# Fitting a minibinder to a helix-turn-helix transcriptional regulator

A surface that mixes positive charges with exposed aromatic rings poses a double chemical problem. Its lysines and arginines need water or polar partners, while its rings offer broad faces for packing and edges that can form hydrogen bonds. The site on this target, a helix-turn-helix transcriptional regulator from Enterobacteriaceae, presented such a mixture to a 93-residue minibinder.

Target sequence: MIVSDFMDEPELFALLGKKKTAVWRLRKDHGFPNPVLTYPSRYSRKAVMKWLEEGGVNRSNNLDICTIK

Starting binder sequence: SPAIAAGLAAGKTLEEAKDDLVDNALNLHEEFMRNMQEYIASPSPALRRRLMRRNRELAREIRRLTREGIGREMYMEMKRNMERAMRAAEAAQ

A model of the two together, with the target as the first chain:
Amino acid sequence: MIVSDFMDEPELFALLGKKKTAVWRLRKDHGFPNPVLTYPSRYSRKAVMKWLEEGGVNRSNNLDICTIK
Amino acid sequence: SPAIAAGLAAGKTLEEAKDDLVDNALNLHEEFMRNMQEYIASPSPALRRRLMRRNRELAREIRRLTREGIGREMYMEMKRNMERAMRAAEAAQ
């Protein structure tokens, strides 16, 4: 089984259960990695998996002061 | 918005209809950019004419969708990318 260093959008959407808009919001609001190649967008598998391992959308909730309303 | 009204008539929530507009805008943007890459790889006058007509249509549609759902930040990113691609296409021909 060969696993590419890159994830295209169909694979990424299946992994996250998200669509293109949601991924754009993750990039802007939650530190999701930017594509490393574009048109079509391809993402670093390592960067995506690291983002998930670090807590995904919850990566910043250990900054208690920043999350107080 | 006719697109949001169509989504609501199809049973979507307002949020779902807005998200679908943004997805549509992102897909139109990607199609434009992929066509520009194809043109740059193999320029021809006929392809250039089609892309100019398509480019105007896509940009108009993206701007319309932006005003209805995707916000200024996303639109400006798309616009910058499309303008860069147009410059690259001029340089390639």

All structures and binding effects described here came from computation, not measurement.

In the starting model, the binder's helix 2 ran past target Arg25, Thr21 and Lys20 to a target loop bearing Tyr39 and Pro40. Its helix 4 faced target Trp24, Arg27 and Lys28 and also reached Tyr39. Every edit below refers to the binder, and each variant was built on, and compared with, the best design so far.

## Helices 2 and 4 across the site

The predicted effect of L26D/R34W was unfavorable for binding. On helix 2, Leu26 had rested against target Lys20, and Arg34 against target Tyr39. The variant could not be placed reliably on the target, so its new contacts were unknown. Aspartate may have been a poor substitute for leucine's nonpolar surface, or tryptophan may have been too bulky.

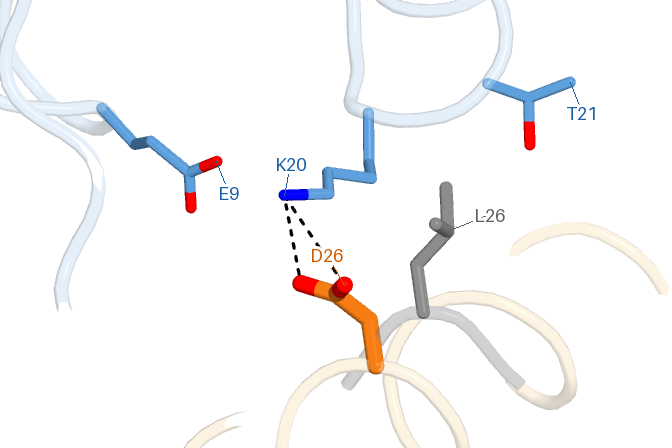
L26D near target Glu9, Lys20 and Thr21, with the old side chain in gray, the new one in orange and target residues in blue. Only one of the repeated predictions is pictured each time, with dashes for its possible hydrogen bonds; the text counts only contacts that most of the models share.

For G7A/E73D, the call was that predicted binding stayed about flat. Position 7, in helix 1, made no lasting target contact as either residue. Glu73 in helix 4 had lain against target Trp24 and Lys28, whereas the shorter aspartate only grazed Trp24 and Arg25. That packing seemed to contribute little, and neither edit was kept.

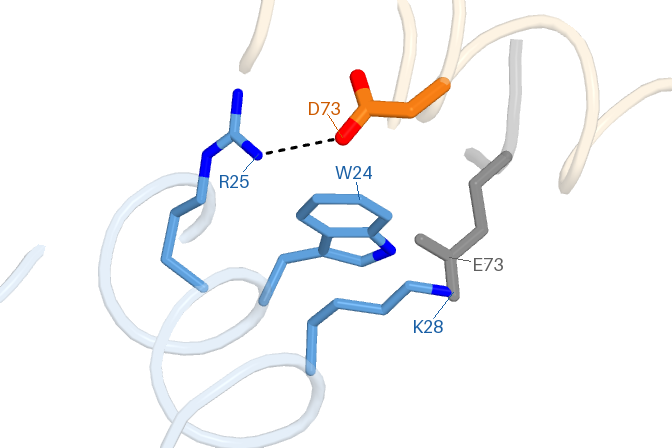
E73D beside target Trp24, Arg25 and Lys28.

Had the binder adopted E15R/D23Y/L26V, the expected result would have been a loss of binding. Of these helix 2 residues, Glu15 had no stable target contact, Asp23 hydrogen-bonded with target Thr21, including its backbone, and Leu26 touched target Lys20. No dependable complex emerged. Tyrosine could hardly reproduce aspartate's compact bonding geometry, although the other edits may also have mattered.

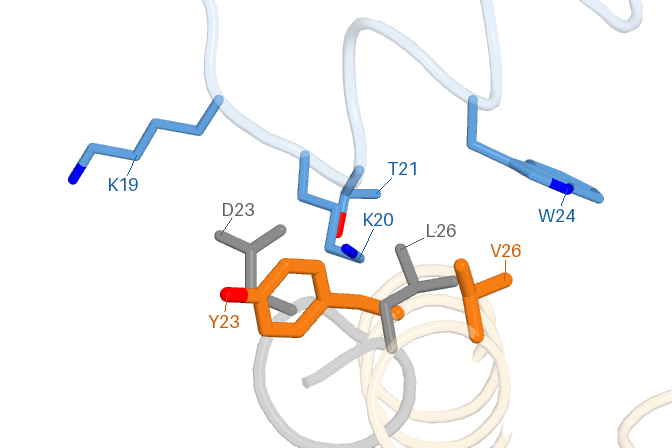
D23Y/L26V with target Lys19, Lys20, Thr21 and Trp24.

Against the best design so far, L26A/E77P likely lost on predicted binding. Alanine removed most of the side chain that had met target Lys20. Proline replaced a helix 4 glutamate that had hydrogen-bonded to target Trp24 and formed salt bridges with Arg27 and Lys28. Lacking a backbone amide hydrogen, it may also have disturbed the helix, but the modelled complex was too uncertain to tell.

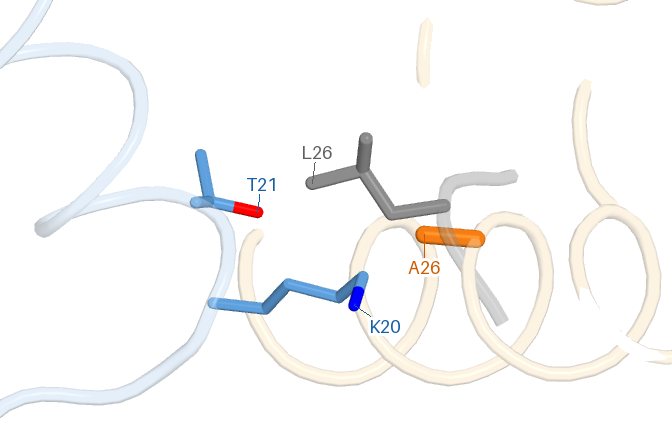
L26A next to target Lys20 and Thr21.

With D19N/H29V, the binder was predicted to bind the target less readily. On helix 2, Asp19 had made a salt bridge with target Arg25 and a backbone hydrogen bond with Thr21, while His29 leaned on target Tyr39. The variant found no convincing position. Asparagine lacks the charge and valine lacks the ring, and either loss could have contributed.

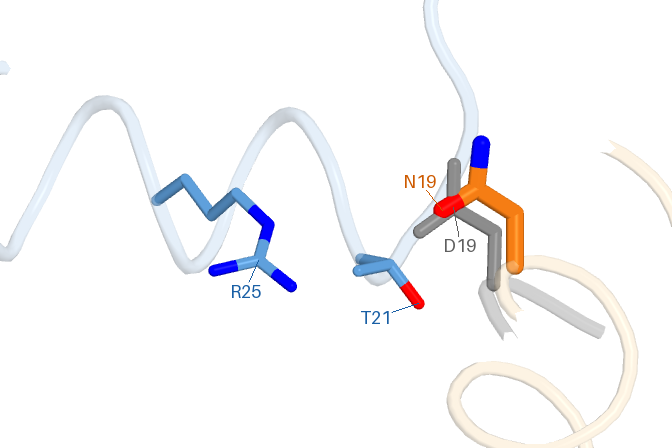
D19N with target Thr21 and Arg25.

D23Y/E30N/M74E was computed to be unfavorable for binding. It replaced the aspartate bonded to target Thr21, as well as Glu30, which had paired with target Lys20 and touched Pro40. It also put a charge where helix 4's Met74 had covered target Trp24. Any relief of repulsion between binder Glu30 and nearby target Glu9 was apparently outweighed, though no reliable structure showed how.

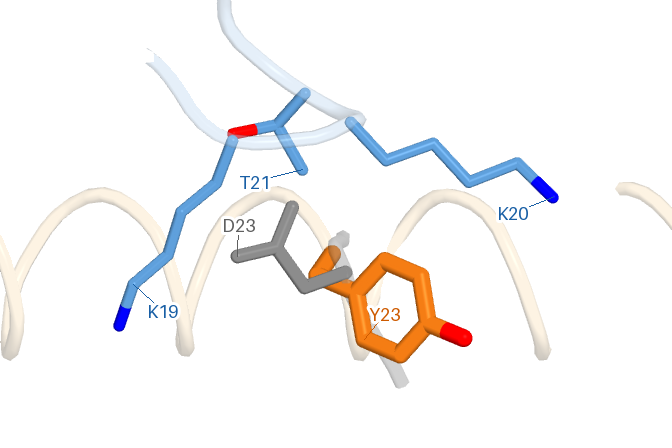
D23Y alongside target Lys19, Lys20 and Thr21.

The call on H29D/R34A/E77K was that predicted binding went down. His29 and Arg34 had both contacted target Tyr39, and Glu77 had paired with target Arg27 and Lys28. The variant's placement was unresolved. A lysine facing those positive side chains was a plausible liability, as was reduced packing around the tyrosine.

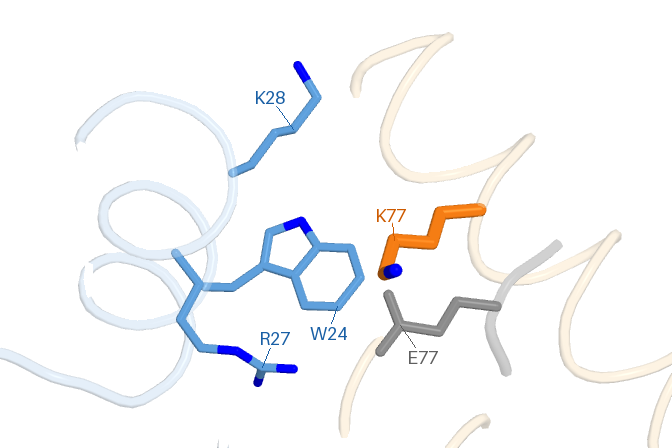
E77K with target Trp24, Arg27 and Lys28.

## Around target Tyr39 and the approach to helix 4

If the binder had taken on H29Q/Q37F, the modelled result would have been weaker binding. Both original helix 2 residues had packed against target Tyr39. Phenylalanine can stack with tyrosine, but only at a suitable distance and angle. With no trustworthy arrangement for the variant, the contacts could not say which edit was responsible.

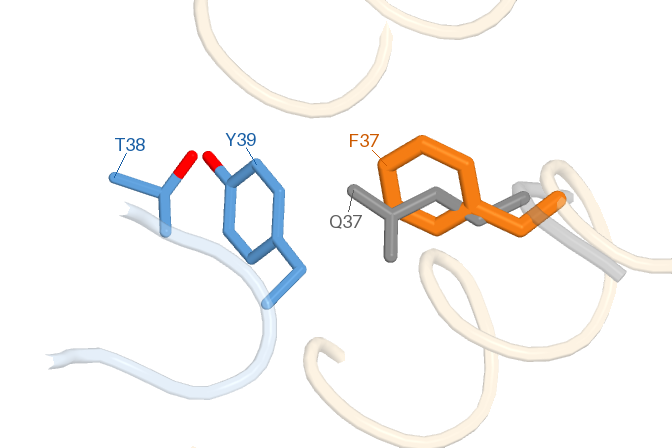
Q37F near target Thr38 and Tyr39, with the variant overlaid on the earlier design's pose.

Set against the best design so far, V22T/R34M/N81E likely won on predicted binding, and by a wide margin. On helix 2, Thr22 kept valine's packing against target Thr21 and added a hydrogen bond to it, as threonine's similar shape and extra hydroxyl allow. Met34 lay against both target Tyr39 and Pro40, where arginine had met only Tyr39. On helix 4, Glu81 retained asparagine's hydrogen bond to that tyrosine. The binder's unedited Asn27 also gained contact with target Lys20.

A flexible, nonpolar methionine plausibly suited the two rings, and a longer, charged glutamate may have been a better acceptor for the tyrosine hydroxyl. No edit could be credited alone, and all three were carried forward.

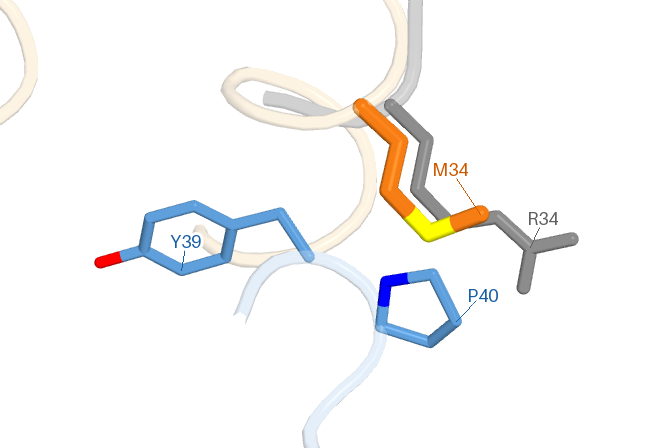
R34M beside target Tyr39 and Pro40.

Carrying E68M/I70G, the binder was expected to bind the target more readily. Neither position 68 in helix 3 nor position 70 in the following loop had a persistent target contact, before or after. Elsewhere, binder Glu30 gained packing with target Tyr39, and binder Met74 with target Thr21. Binder Asp19 lost its backbone hydrogen bond to target Thr21, and Leu26 lost a contact with target Trp24.

Glycine may have let the loop settle the helices differently, but the contacts did not clearly explain the gain. Both edits joined the previous three in the best design so far.

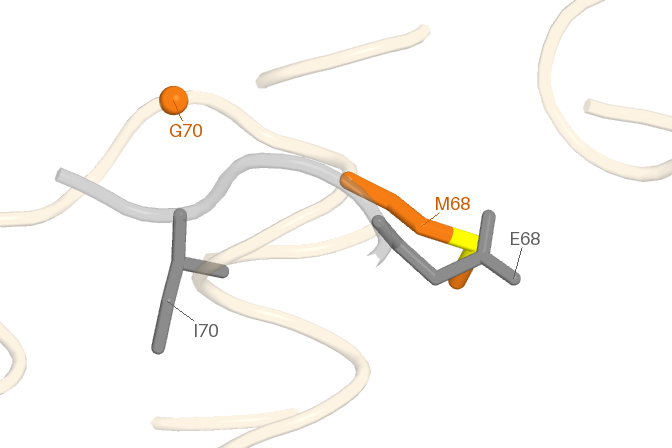
E68M/I70G, with no target residue near enough to be drawn.

## The binder's acidic side chains and their neighbors

The computed effect of D19Y/D23S/E81Y was strongly unfavorable for binding. Asp19 had paired with target Arg25, Asp23 had hydrogen-bonded with target Thr21, and Glu81 with target Tyr39. All three carboxylates gave way to neutral hydroxyl-bearing side chains, and no credible complex resulted. Hydrogen-bonding ability alone was probably insufficient without the original charge and reach.

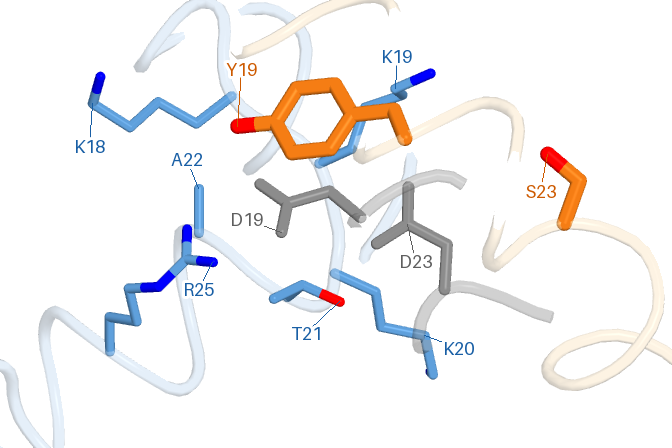
D19Y/D23S near target Lys19, Lys20, Thr21 and Arg25, with the variant superimposed on the earlier design's pose.

For L26V/E77D/E81N, the prediction was that binding went sharply down. Val26 still met target Lys20. Asp77, however, only brushed target Trp24 and Lys28, without glutamate's hydrogen bond and salt bridge, and Asn81 scarcely reached target Tyr39. Binder Glu30 also lost its packing with target Tyr39 and Pro40 and a hydrogen bond to the Ser41 backbone. Although binder Glu73 gained a salt bridge with target Lys28, the pattern suggested that side-chain length mattered at positions 77 and 81.

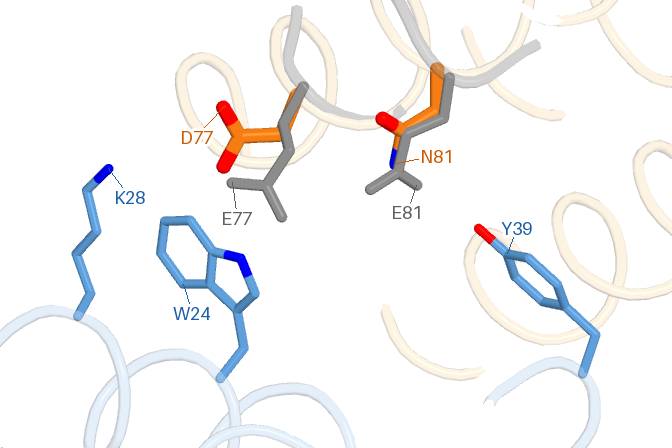
E77D/E81N with target Trp24, Lys28 and Tyr39.

Had D19H/E30Y been adopted, the predicted result would have been a large loss of binding. His19 stayed against target Thr21 but lost the salt bridge to Arg25. Tyr30 preserved the contacts with target Tyr39, Pro40 and Ser41 but lost the salt bridge to Lys20. New contacts from binder Gln37 to target Tyr39, and from binder Glu73 to target Arg25, did not compensate. Since the packing survived, the missing charge pairs were the likeliest cause.

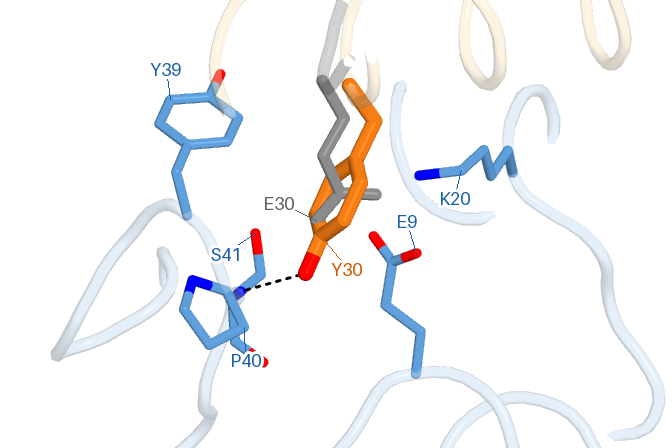
E30Y among target Glu9, Lys20, Tyr39, Pro40 and Ser41.

Compared with the best design so far, D23W/E77F/E81F likely lost heavily on modelled binding. The original acids had hydrogen-bonded to target Thr21, Trp24 and Tyr39, respectively, and Glu77 had also paired with target Lys28. The variant could not be positioned with any certainty. Its large rings offered no oxygen to accept hydrogen bonds and may also have crowded the interface.

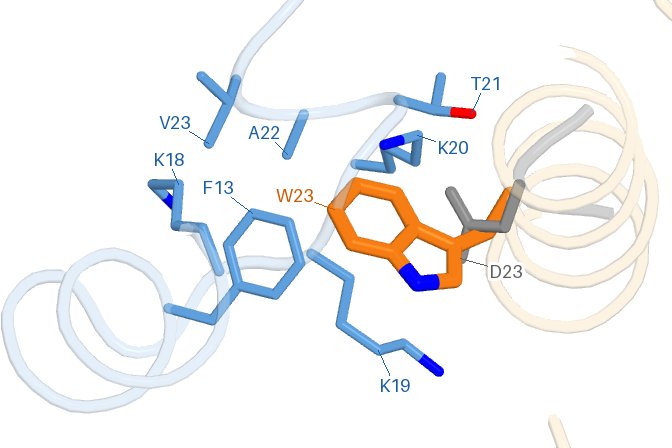
D23W near target Lys19, Lys20, Thr21 and Ala22, with the variant laid over the earlier design's pose.

With H29M/E30T/E81W, the binder was computed to bind the target far less readily. Met29 lost histidine's steady contact with target Tyr39, and Trp81 merely skimmed that ring instead of hydrogen-bonding to it. Thr30 hardly reached target Lys20, Tyr39 and Pro40, giving up glutamate's salt bridge and its bond to Ser41. The binder shifted, and its Met74 left target Thr21. Loosening several holds on the same loop may have caused that movement.

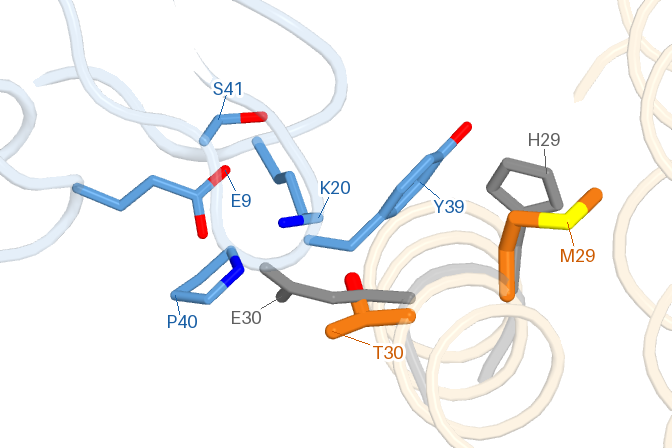
H29M/E30T with target Glu9, Lys20, Tyr39, Pro40 and Ser41.

## The target helix bearing Lys20 and Trp24

M74G/E77D was predicted to be highly unfavorable for binding. Met74 had spanned target Thr21 and Trp24, whereas glycine made only glancing contact with Trp24. Asp77 again lacked the hydrogen bond to target Trp24 and the salt bridge with Lys28. Binder Leu26 gained packing with target Thr21 and Trp24, but binder Thr22 lost its hydrogen bond. Both replacements were probably too short, and glycine may also have loosened helix 4.

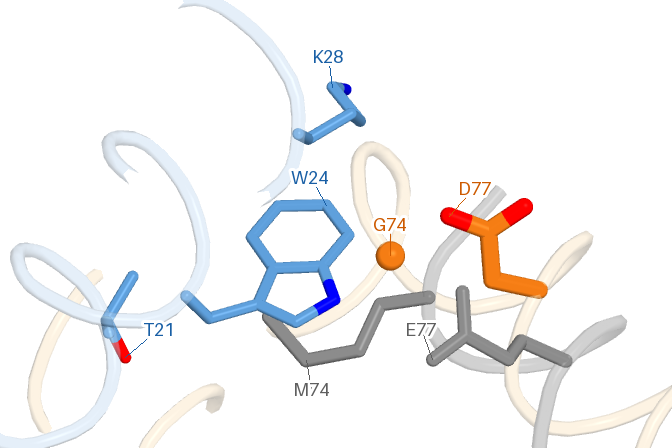
M74G/E77D beside target Thr21, Trp24 and Lys28.

The call for L26M/N27D was that computed binding remained roughly flat. On helix 2, Met26 kept leucine's contact with target Lys20 and also reached Trp24. Asp27 kept asparagine's packing against the same lysine and added a salt bridge, while binder Glu30 lost contact with target Tyr39. The new charge pair may have added little because the lysine already had Glu30 as a partner. These edits were not kept.

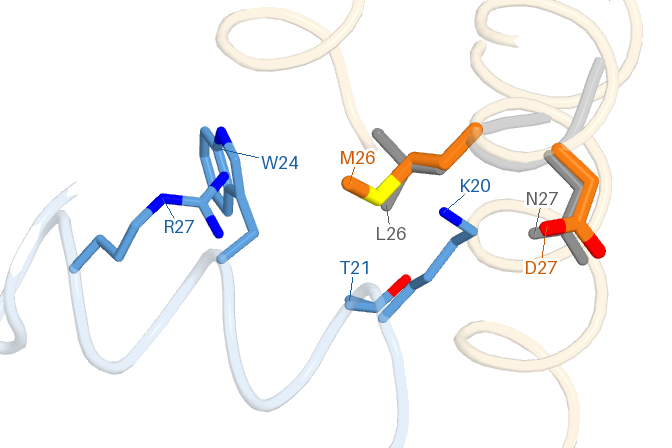
L26M/N27D with target Lys20, Thr21, Trp24 and Arg27.

## The whole interface

The best design overall carried V22T/R34M/E68M/I70G/N81E. It was predicted to bind far better than the starting design, and its interface was modelled with confidence.

Final binder sequence: SPAIAAGLAAGKTLEEAKDDLTDNALNLHEEFMMNMQEYIASPSPALRRRLMRRNRELAREIRRLTRMGGGREMYMEMKREMERAMRAAEAAQ

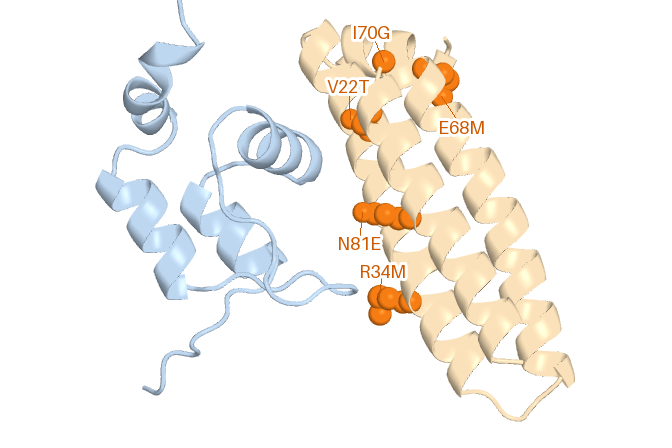
The whole final complex, with the target in pale blue, the binder in pale orange and side chains that differ from the start as orange spheres.

The predictions favored acidic side chains with enough reach to meet specific partners. On helix 2, these were Asp19 for target Arg25, Asp23 for target Thr21, and Glu30 for target Lys20 and the Ser41 backbone. Binder Glu15 and Asp20 also formed salt bridges in the final model, with target Arg25 and Lys19, respectively. On helix 4, the longer glutamate was favored at position 77 for target Trp24 and Lys28, and at position 81 for target Tyr39.

Among those charges, the favored design placed a small hydroxyl-bearing residue, Thr22, against target Thr21. Nonpolar packing came from Leu26 against target Lys20, Met74 against target Thr21 and Trp24, and Met33 and Met34, together with His29, around target Tyr39. Met68 and Gly70 were favored as a pair despite having no steady target contact.

The predictions disfavored variants that swapped the central acids for aromatic, neutral or positive residues, shortened Glu77 or Met74, or put proline into helix 4. Because edits always came in groups, these preferences were firmer for the combinations than for any single position.